# Fitting a minibinder to a UPF0102 protein

The binder covers a surface of the UPF0102 protein HMPREF6485_0115, from Bacteroidales, made up of a helix face, a neighbouring strand and a stretch near the C terminus. The binder itself is a helical miniprotein of 85 residues.

Target sequence: MAEHNELGKWGEELAAKYLEQKGYVIRDRDWRQGKLDLDIVAVADDGETVVFVEVKARKTNAFGQPEQAVDAKKIKRLARAADSYVKSLGVSAPLRFDIVSIIGDQKEAQTIEHIVDAFNPMVIV

Starting binder: SRLEEYLEELRRIAEEVERRGFTDEEFDRVVRVLKEIRADPELKREFGEYVRDYAESRERMRRRGDEMVWLVMNMILFLILRGYQ

In silico complex, binder last:
Amino acid sequence: MAEHNELGKWGEELAAKYLEQKGYVIRDRDWRQGKLDLDIVAVADDGETVVFVEVKARKTNAFGQPEQAVDAKKIKRLARAADSYVKSLGVSAPLRFDIVSIIGDQKEAQTIEHIVDAFNPMVIV
Amino acid sequence: SRLEEYLEELRRIAEEVERRGFTDEEFDRVVRVLKEIRADPELKREFGEYVRDYAESRERMRRRGDEMVWLVMNMILFLILRGYQ
């Protein structure tokens, strides 16, 4: 429990730094409203698109993006969280979901995979 | 056309989202629209062509509701193309 919480916090910090190095501007981290939450909210390097970033950190194993682990219930929660954010903050910009996948921990060299527009169906066509 | 009727329904959903926010009810409506489109092979093909052209023009969208419906529509379509029932 505590180790997973520390890994998640480390992963989000690493993801935020990674995104900033790519020219993204971090708007919020660990945003919460009731039971809704968002890992990272950023503005993309186009200076306009608001990006909701899901951070997945794990200590070991191969890459392989488990988009198949995303189901309708997860998408419902993500959509409600994003809607809550944009209404609360008055956002009227293009919206996007990204995934940042990190393999490693605080002590080892890391592999970072940034999946831009992770749920865009055109990627799999 | 049948496609235009479904696109008008999505537009109406976007207007409701703009006014009242995105709810589970609106989510289910989008799911229903996309599943009906998928059930017709010709309509599915036409919709795929529309989505590619629409993505190119998405940058011109101005309303929050339009952006939310587009975002959710893509996520649902992504699931459908990967076998979600």
């Amino acid at each position: 429990m505590a180790e997973h919480n520390e890994l998640g916090k480390w992963g989000e910090e690493l993801a935020a730094k990674y995104l900033e190095q790519k020219g993204y501007v971090i708007r919020d981290r660990d945003w919460r409203q009731g039971k809704l939450d968002l890992d990272i909210v950023a503005v993309a390097d186009d200076g306009e698109t608001v990006v909701f970033v899901e951070v997945k950190a794990r200590k070991t194993n191969a890459f392989g993006q488990p988009e198949q682990a995303v189901d309708a219930k997860k998408i419902k929660r993500l959509a409600r969280a994003a809607d809550s954010y944009v209404k609360s903050l008055g956002v009227s910009a293009p919206l996007r979901f990204d995934i940042v996948s990190i393999i490693g921990d605080q002590k080892e060299a890391q592999t970072i995979e940034h999946i831009v527009d992770a749920f865009n169906p055109m990627v799999i066509v | 056309s049948r496609l235009e009727e479904y696109l008008e329904e999505l537009r109406r959903i976007a207007e409701e989202v703009e006014r009242r926010g995105f709810t589970d009810e609106e989510f289910d409506r989008v799911v229903r629209v996309l599943k009906e489109i998928r059930a017709d092979p010709e309509l599915k093909r036409e919709f795929g062509e529309y989505v590619r052209d629409y993505a190119e023009s998405r940058e011109r969208m101005r309303r929050r509701g339009d952006e939310m419906v587009w975002l959710v529509m893509n996520m649902i379509l992504f699931l459908i193309l990967r076998g979600y029932q």

The target helix mixes nonpolar Ile75, Ala79 and Val86 with charged Lys76, Arg80, Asp83 and Lys87. The strand presents Leu95 and Phe97, and the C-terminal stretch Phe119, Pro121 and Ile124. The binder lays its fourth helix across all three regions.

All structures and outcomes here come from computation, not measurement. Each design mutates the baseline, the best binder so far, and is compared with it.

## 1. E59R/E67Q/M68I

Binder Glu59, in helix 3, has no stable contact. In helix 4, Glu67 touches target Ala93, Pro94 and Leu95, hydrogen-bonding to the Leu95 backbone, while Met68 meets target Ala82, Asp83, Val86 and Leu95.

As far as binding goes, the combination is predicted to be beneficial, and it becomes the baseline. Ile68 keeps methionine's partners, Gln67 loses the hydrogen bond, and Arg59 stays free. The less flexible isoleucine may fill the site more economically, but no mutation can be credited alone.

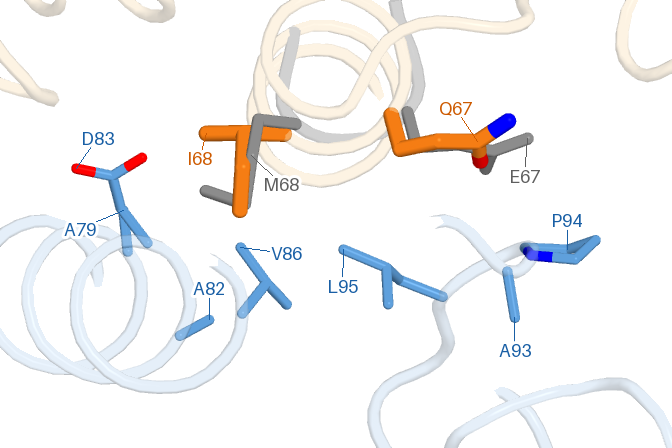
M68I and E67Q near target Asp83, Val86 and Leu95, with old side chains gray, new ones orange and target residues blue. Throughout, dashed lines are the polar contacts of just the one model drawn; the text goes by what most predictions agree on, which may be fewer bonds.

## 2. L81V

Binder Leu81, late in helix 4, rests against target Pro121 and Ile124.

In terms of predicted binding, L81V is neither a gain nor a loss, and the baseline stands. Valine only grazes target Ile124 and Val125, suggesting that close packing here is dispensable.

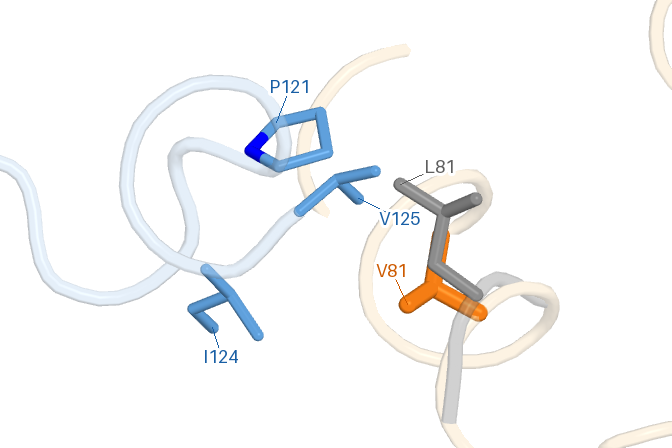
L81V beside target Pro121, Ile124 and Val125.

## 3. E18D/R64A/I68L/L79F

Binder Glu18, in helix 1, brushes target Lys87. In helix 4, Arg64 meets target Val86, Val91 and Ser92, Ile68 sits between the target helix and strand, and Leu79 touches target Asp71, Ala72 and Ile75.

This set is likely a setback and is dropped. Asp18 and Leu68 keep their partners, Ala64 scarcely reaches the target, and Phe79 meets target Val70, Ile75 and Phe119. Lost packing at 64 or altered shape at 68 or 79 could be responsible.

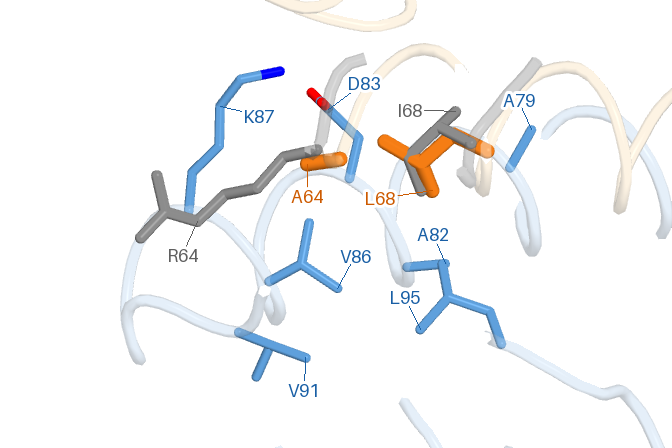
I68L and R64A near target Asp83, Val86, Val91 and Leu95.

## 4. R64L/L79I/R82K/Y84N

Binder Arg64 and Leu79 lie near opposite ends of the target helix. Binder Arg82 hydrogen-bonds to the backbone of target Gln68, and Tyr84, in the binder's tail, touches target Ala72.

With these mutations, predicted affinity falls, so the baseline stays. Lys82 lacks the hydrogen bond, Asn84 has no lasting contact, and Leu64 retains only target Val86. Ile79 still reaches target Ile75. Several small losses may add up.

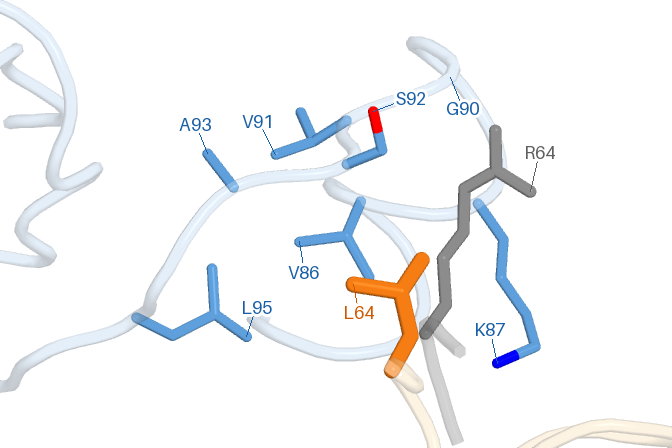
R64L near target Val86, Val91 and Ser92.

## 5. F27Y

Binder Phe27, in helix 2, lies against target Ala72 and Lys76.

For binding, F27Y is predicted to be neutral and is not kept. Tyrosine holds both contacts and also reaches target Ile75. The shared ring probably does the work, with the hydroxyl merely tolerated.

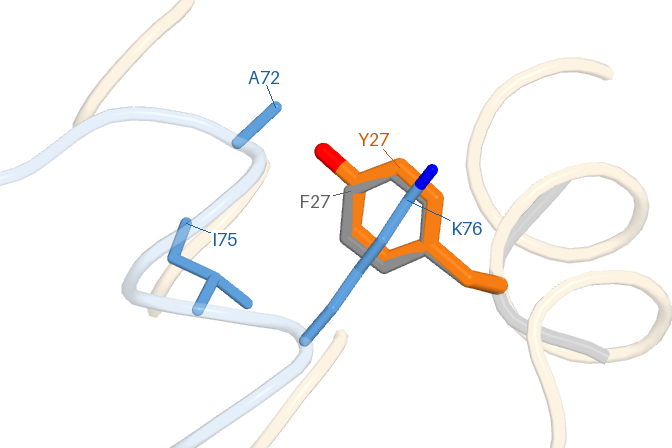
F27Y beside target Ala72, Ile75 and Lys76.

## 6. E18Y/Q67F/N74I

Binder Glu18 skims target Lys87, Gln67 touches target Ala93 and Leu95, and Asn74, in helix 4, meets target Pro121.

In terms of predicted binding, this is a large step backward and is discarded. The binder cannot be placed reliably on the target, so there are no contacts to explain the result. All three mutations replace polar side chains with hydrophobic ones, but their effects cannot be separated.

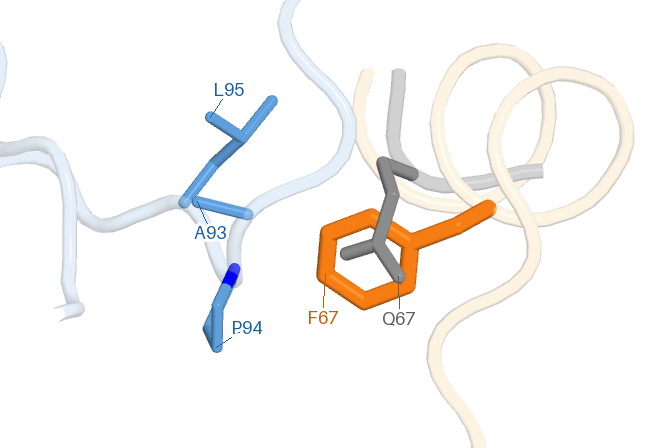
Q67F with target Ala93, Pro94 and Leu95.

## 7. R64I/L77V/L81E

Binder Arg64 contacts target Val86, Val91 and Ser92. Farther along helix 4, Leu77 and Leu81 share target Pro121, and Leu81 also meets target Ile124.

The design is likely a wash, leaving the baseline unchanged. Ile64 touches target Val86 and Lys87, Val77 keeps its partner, and Glu81 disengages. Again, the contacts at binder position 81 appear expendable.

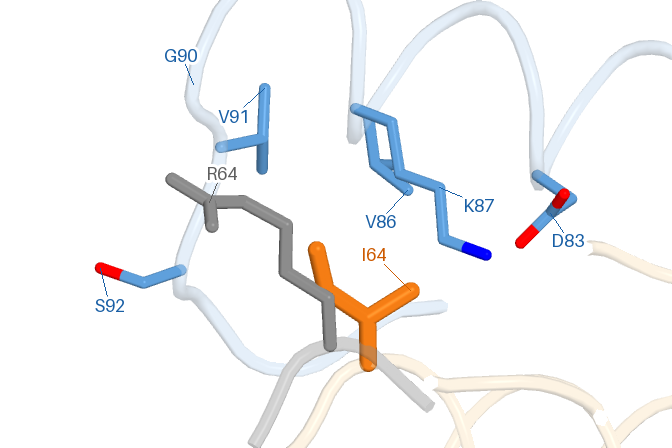
R64I near target Val86, Lys87, Val91 and Ser92.

## 8. F22A/R62L/M75Q/L79P

In the binder's loops, Phe22 covers target Ala79 and Asp83, and Arg62 brushes target Ser92. In helix 4, Met75 nestles among target Ile75, Phe97 and Phe119, while Leu79 meets target Asp71, Ala72 and Ile75.

With these mutations, predicted affinity falls sharply, and the design is dropped. The binder shifts, Leu62 and Pro79 make no stable contact, and Gln75 leaves the aromatic rings to hydrogen-bond with the backbone of target Ala72. A polar group at a hydrophobic site and a proline within a helix are both plausible causes.

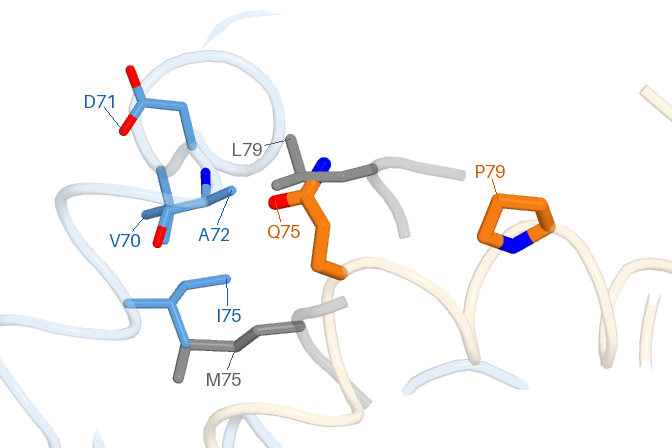
M75Q and L79P near target Asp71, Ala72 and Ile75, with the old binder laid onto the new pose.

## 9. D24L/R58S/N74Y/F78N

Binder Asp24, in helix 2, touches target Lys76 and forms a salt bridge with target Arg80. Binder Arg58, in helix 3, meets target Pro94. In helix 4, Asn74 meets target Pro121, and Phe78 covers target Phe119 and Ile124.

As far as binding goes, the set is predicted to be detrimental and is not kept. Leu24 loses the salt bridge and Ser58 loses contact, although Tyr74 adds target Phe119 and Asn120. Asn78 keeps its neighbours but offers less nonpolar surface, which may compound the lost charge pairing.

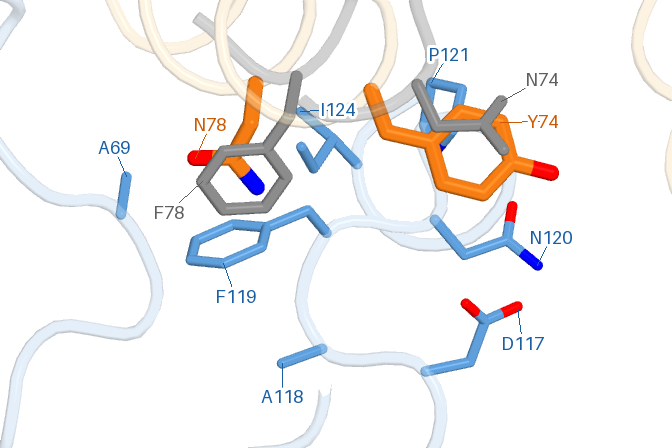
F78N and N74Y near target Phe119, Asn120, Pro121 and Ile124.

## 10. F22L

Binder Phe22 touches target Ala79 and Asp83, with a backbone hydrogen bond to the latter.

In terms of predicted binding, F22L is an improvement and becomes the baseline. Leucine keeps these interactions and adds packing and a backbone hydrogen bond with target Arg80. Binder Asp28 and Arg64 gain salt bridges to target Lys76 and Asp83, respectively. The smaller side chain probably lets the loop settle closer to the target helix.

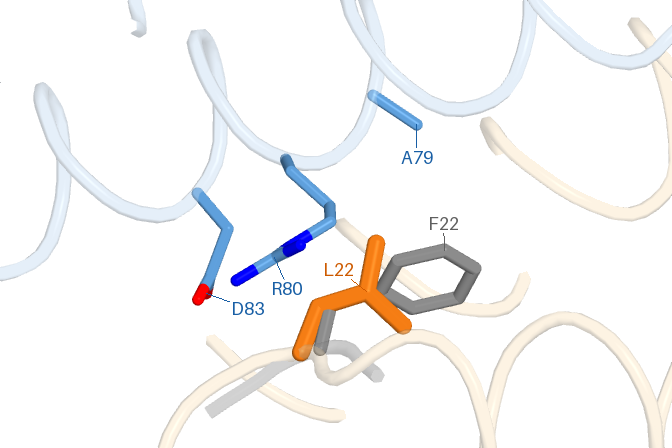
F22L beside target Ala79, Arg80 and Asp83.

## 11. L71P

Binder Leu71, within helix 4, rests on target Phe97.

L71P is likely a major setback and is discarded. Proline touches target Leu95 instead, the binder shifts, and Arg64 loses its salt bridge. Lacking a backbone amide hydrogen, proline probably distorts the main binding helix.

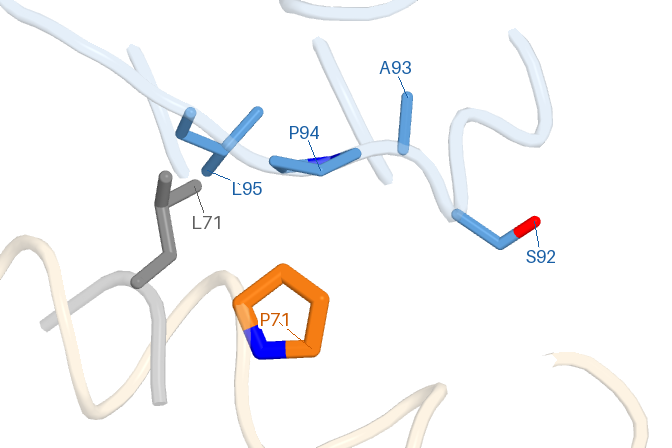
L71P near target Ala93, Pro94 and Leu95, with the old binder laid onto the new pose.

## 12. N74M/M75I/F78I

Binder Asn74 touches target Pro121, Met75 reaches target Ile75, Leu78, Phe97 and Phe119, and Phe78 meets target Phe119 and Ile124.

With these mutations, predicted affinity falls steeply, and the baseline stands. The contacts hardly explain this, since only the one from binder position 75 to target Leu78 disappears. The branched isoleucines may fill the site less well than a flexible methionine and a broad ring.

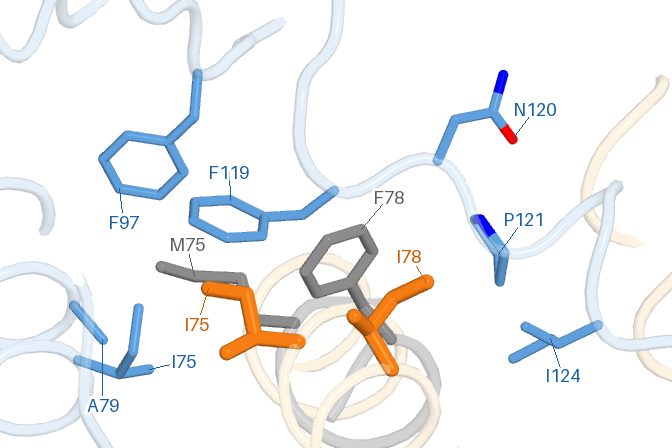
M75I and F78I near target Ile75, Phe97, Phe119 and Ile124.

## 13. E56R/S57N/N74L

Binder Glu56 and Ser57, in helix 3, have no lasting target contacts, while Asn74 meets target Pro121.

For binding, the set is predicted to be neutral and is not carried forward. Arg56 and Asn57 stay free, and Leu74 keeps the same partner. Position 74 appears to accept either an amide or a hydrocarbon side chain.

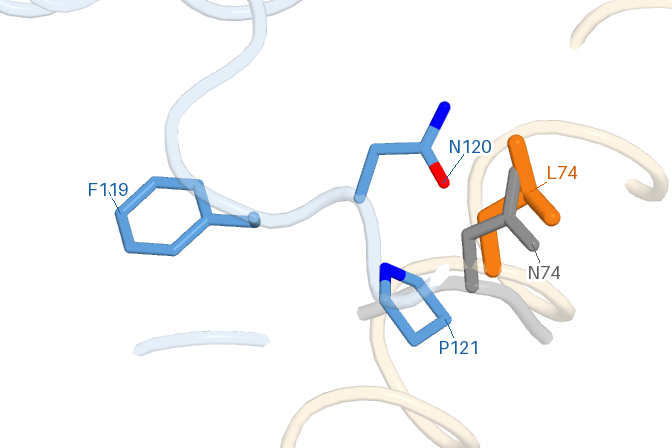
N74L beside target Phe119, Asn120 and Pro121.

## 14. R59K/R64N/I68S/R82Q

In this baseline, binder Arg59 and Arg64 form salt bridges with target Asp46 and Asp83, respectively. Binder Ile68 touches target Asp83, and Arg82 touches target Ile124.

In terms of predicted binding, this is a step backward and is dropped. Lys59 and Gln82 disengage, and both salt bridges vanish. Asn64 hydrogen-bonds to the backbone of target Val91, and Ser68 to target Asp83, but these bonds apparently fail to compensate.

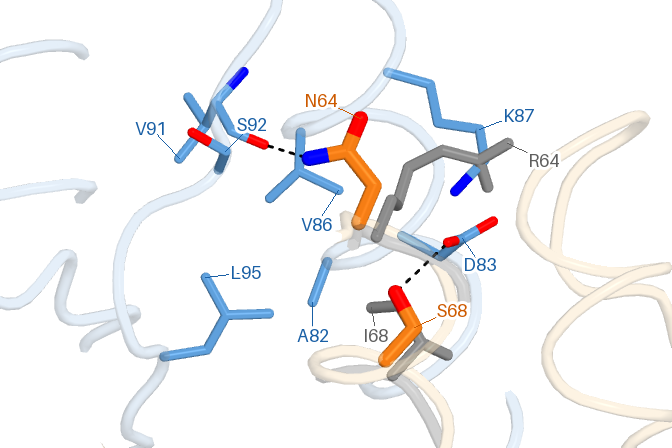
R64N and I68S near target Asp83, Val86 and Val91.

## 15. R64W

Binder Arg64 pairs with target Asp83 and lies against target Val86 and the like-charged Lys87.

R64W is likely a severe setback and is discarded. Tryptophan keeps the latter two contacts and removes the repulsion, but loses the salt bridge. Because isoleucine is tolerated in design 7, albeit on an earlier baseline, the ring's bulk may matter as well as the missing charge.

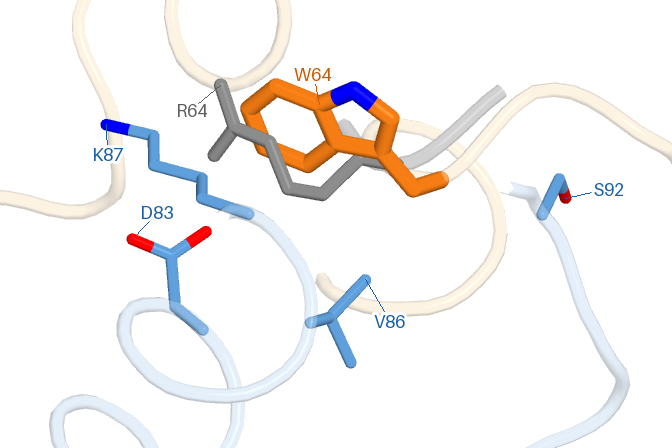
R64W beside target Asp83, Val86 and Lys87.

## 16. R19P/R20K/L77V

Binder Arg19 and Arg20, in helix 1, only graze target Lys87, while Leu77 touches target Pro121.

With these mutations, predicted affinity falls, so the baseline stays. Pro19 and Lys20 gain backbone hydrogen bonds to target Lys87, and Val77 keeps its contact, but binder Asp24 and Phe27 lose some packing. Since L77V also appears in the neutral design 7, proline disturbing helix 1 is a reasonable suspect.

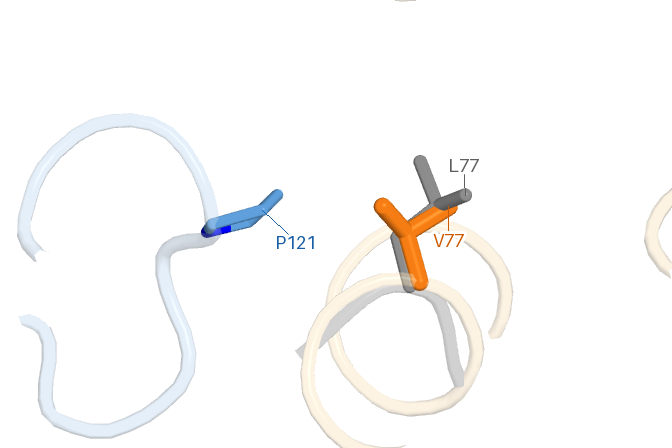
L77V beside target Pro121.

## 17. Y54R/W70F/N74L/F78Y

Binder Tyr54, in helix 3, and Trp70, in helix 4, have no stable target contacts. Binder Asn74 touches target Pro121, and Phe78 meets target Phe119 and Ile124.

As far as binding goes, the set is predicted to be beneficial and becomes the baseline. Arg54 and Phe70 remain off the interface, Leu74 keeps its partner, and Tyr78 retains only target Phe119. Binder Ala55 and Leu71 gain contacts with target Met122 and Leu95, respectively. The helices may seat better, but no mutation is isolated, and N74L also occurs in a neutral design.

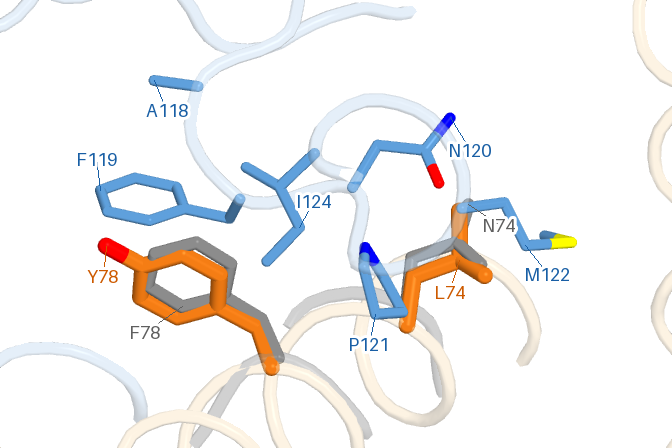
F78Y and N74L near target Phe119, Pro121, Met122 and Ile124.

## The resulting binder

Design 17 is the best overall and is predicted to bind far better than the start. It carries F22L/Y54R/E59R/E67Q/M68I/W70F/N74L/F78Y.

Final binder: SRLEEYLEELRRIAEEVERRGLTDEEFDRVVRVLKEIRADPELKREFGEYVRDRAESRRRMRRRGDQIVFLVMLMILYLILRGYQ

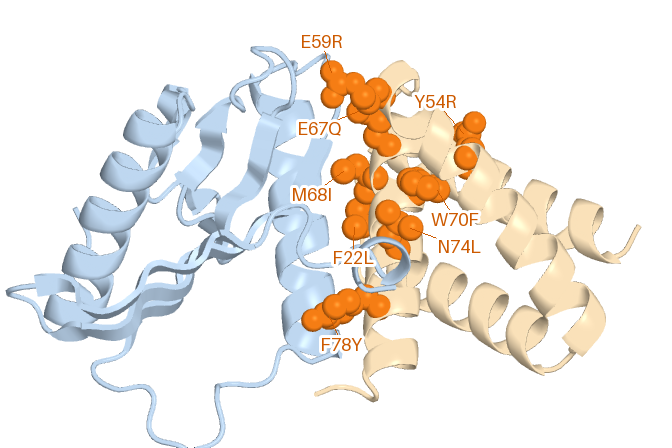
The final complex, with the target pale blue, the binder pale orange and side chains that differ from the start as orange spheres.

## What this target wants

The predictions favor an unbroken fourth helix with a nonpolar face. Binder Leu71 lies on target Leu95 and Phe97, flexible Met75 reaches among target Ile75, Leu78, Phe97 and Phe119, and Leu79 adjoins target Ile75. An aromatic ring at binder position 78 covers target Phe119. The preferences at 75, 78 and 79 are inferred from combined mutations.

Against the target helix, the predictions favor leucine over phenylalanine at binder position 22, the only gain traced to a single mutation. Complementary charges surround the core: binder Asp24 and Asp28 pair with target Arg80 and Lys76, while binder arginines 58, 59, 62 and 64 meet acidic target residues. Binder positions 74 and 81 appear more permissive, and 27 accepts phenylalanine or tyrosine.

The predictions argue against proline within the binder's helices, tryptophan at 64 and, less directly, small polar or beta-branched side chains at 75 and 78. Shape seems to matter along with hydrophobicity, since a design can keep nearly all its contacts and still fare much worse.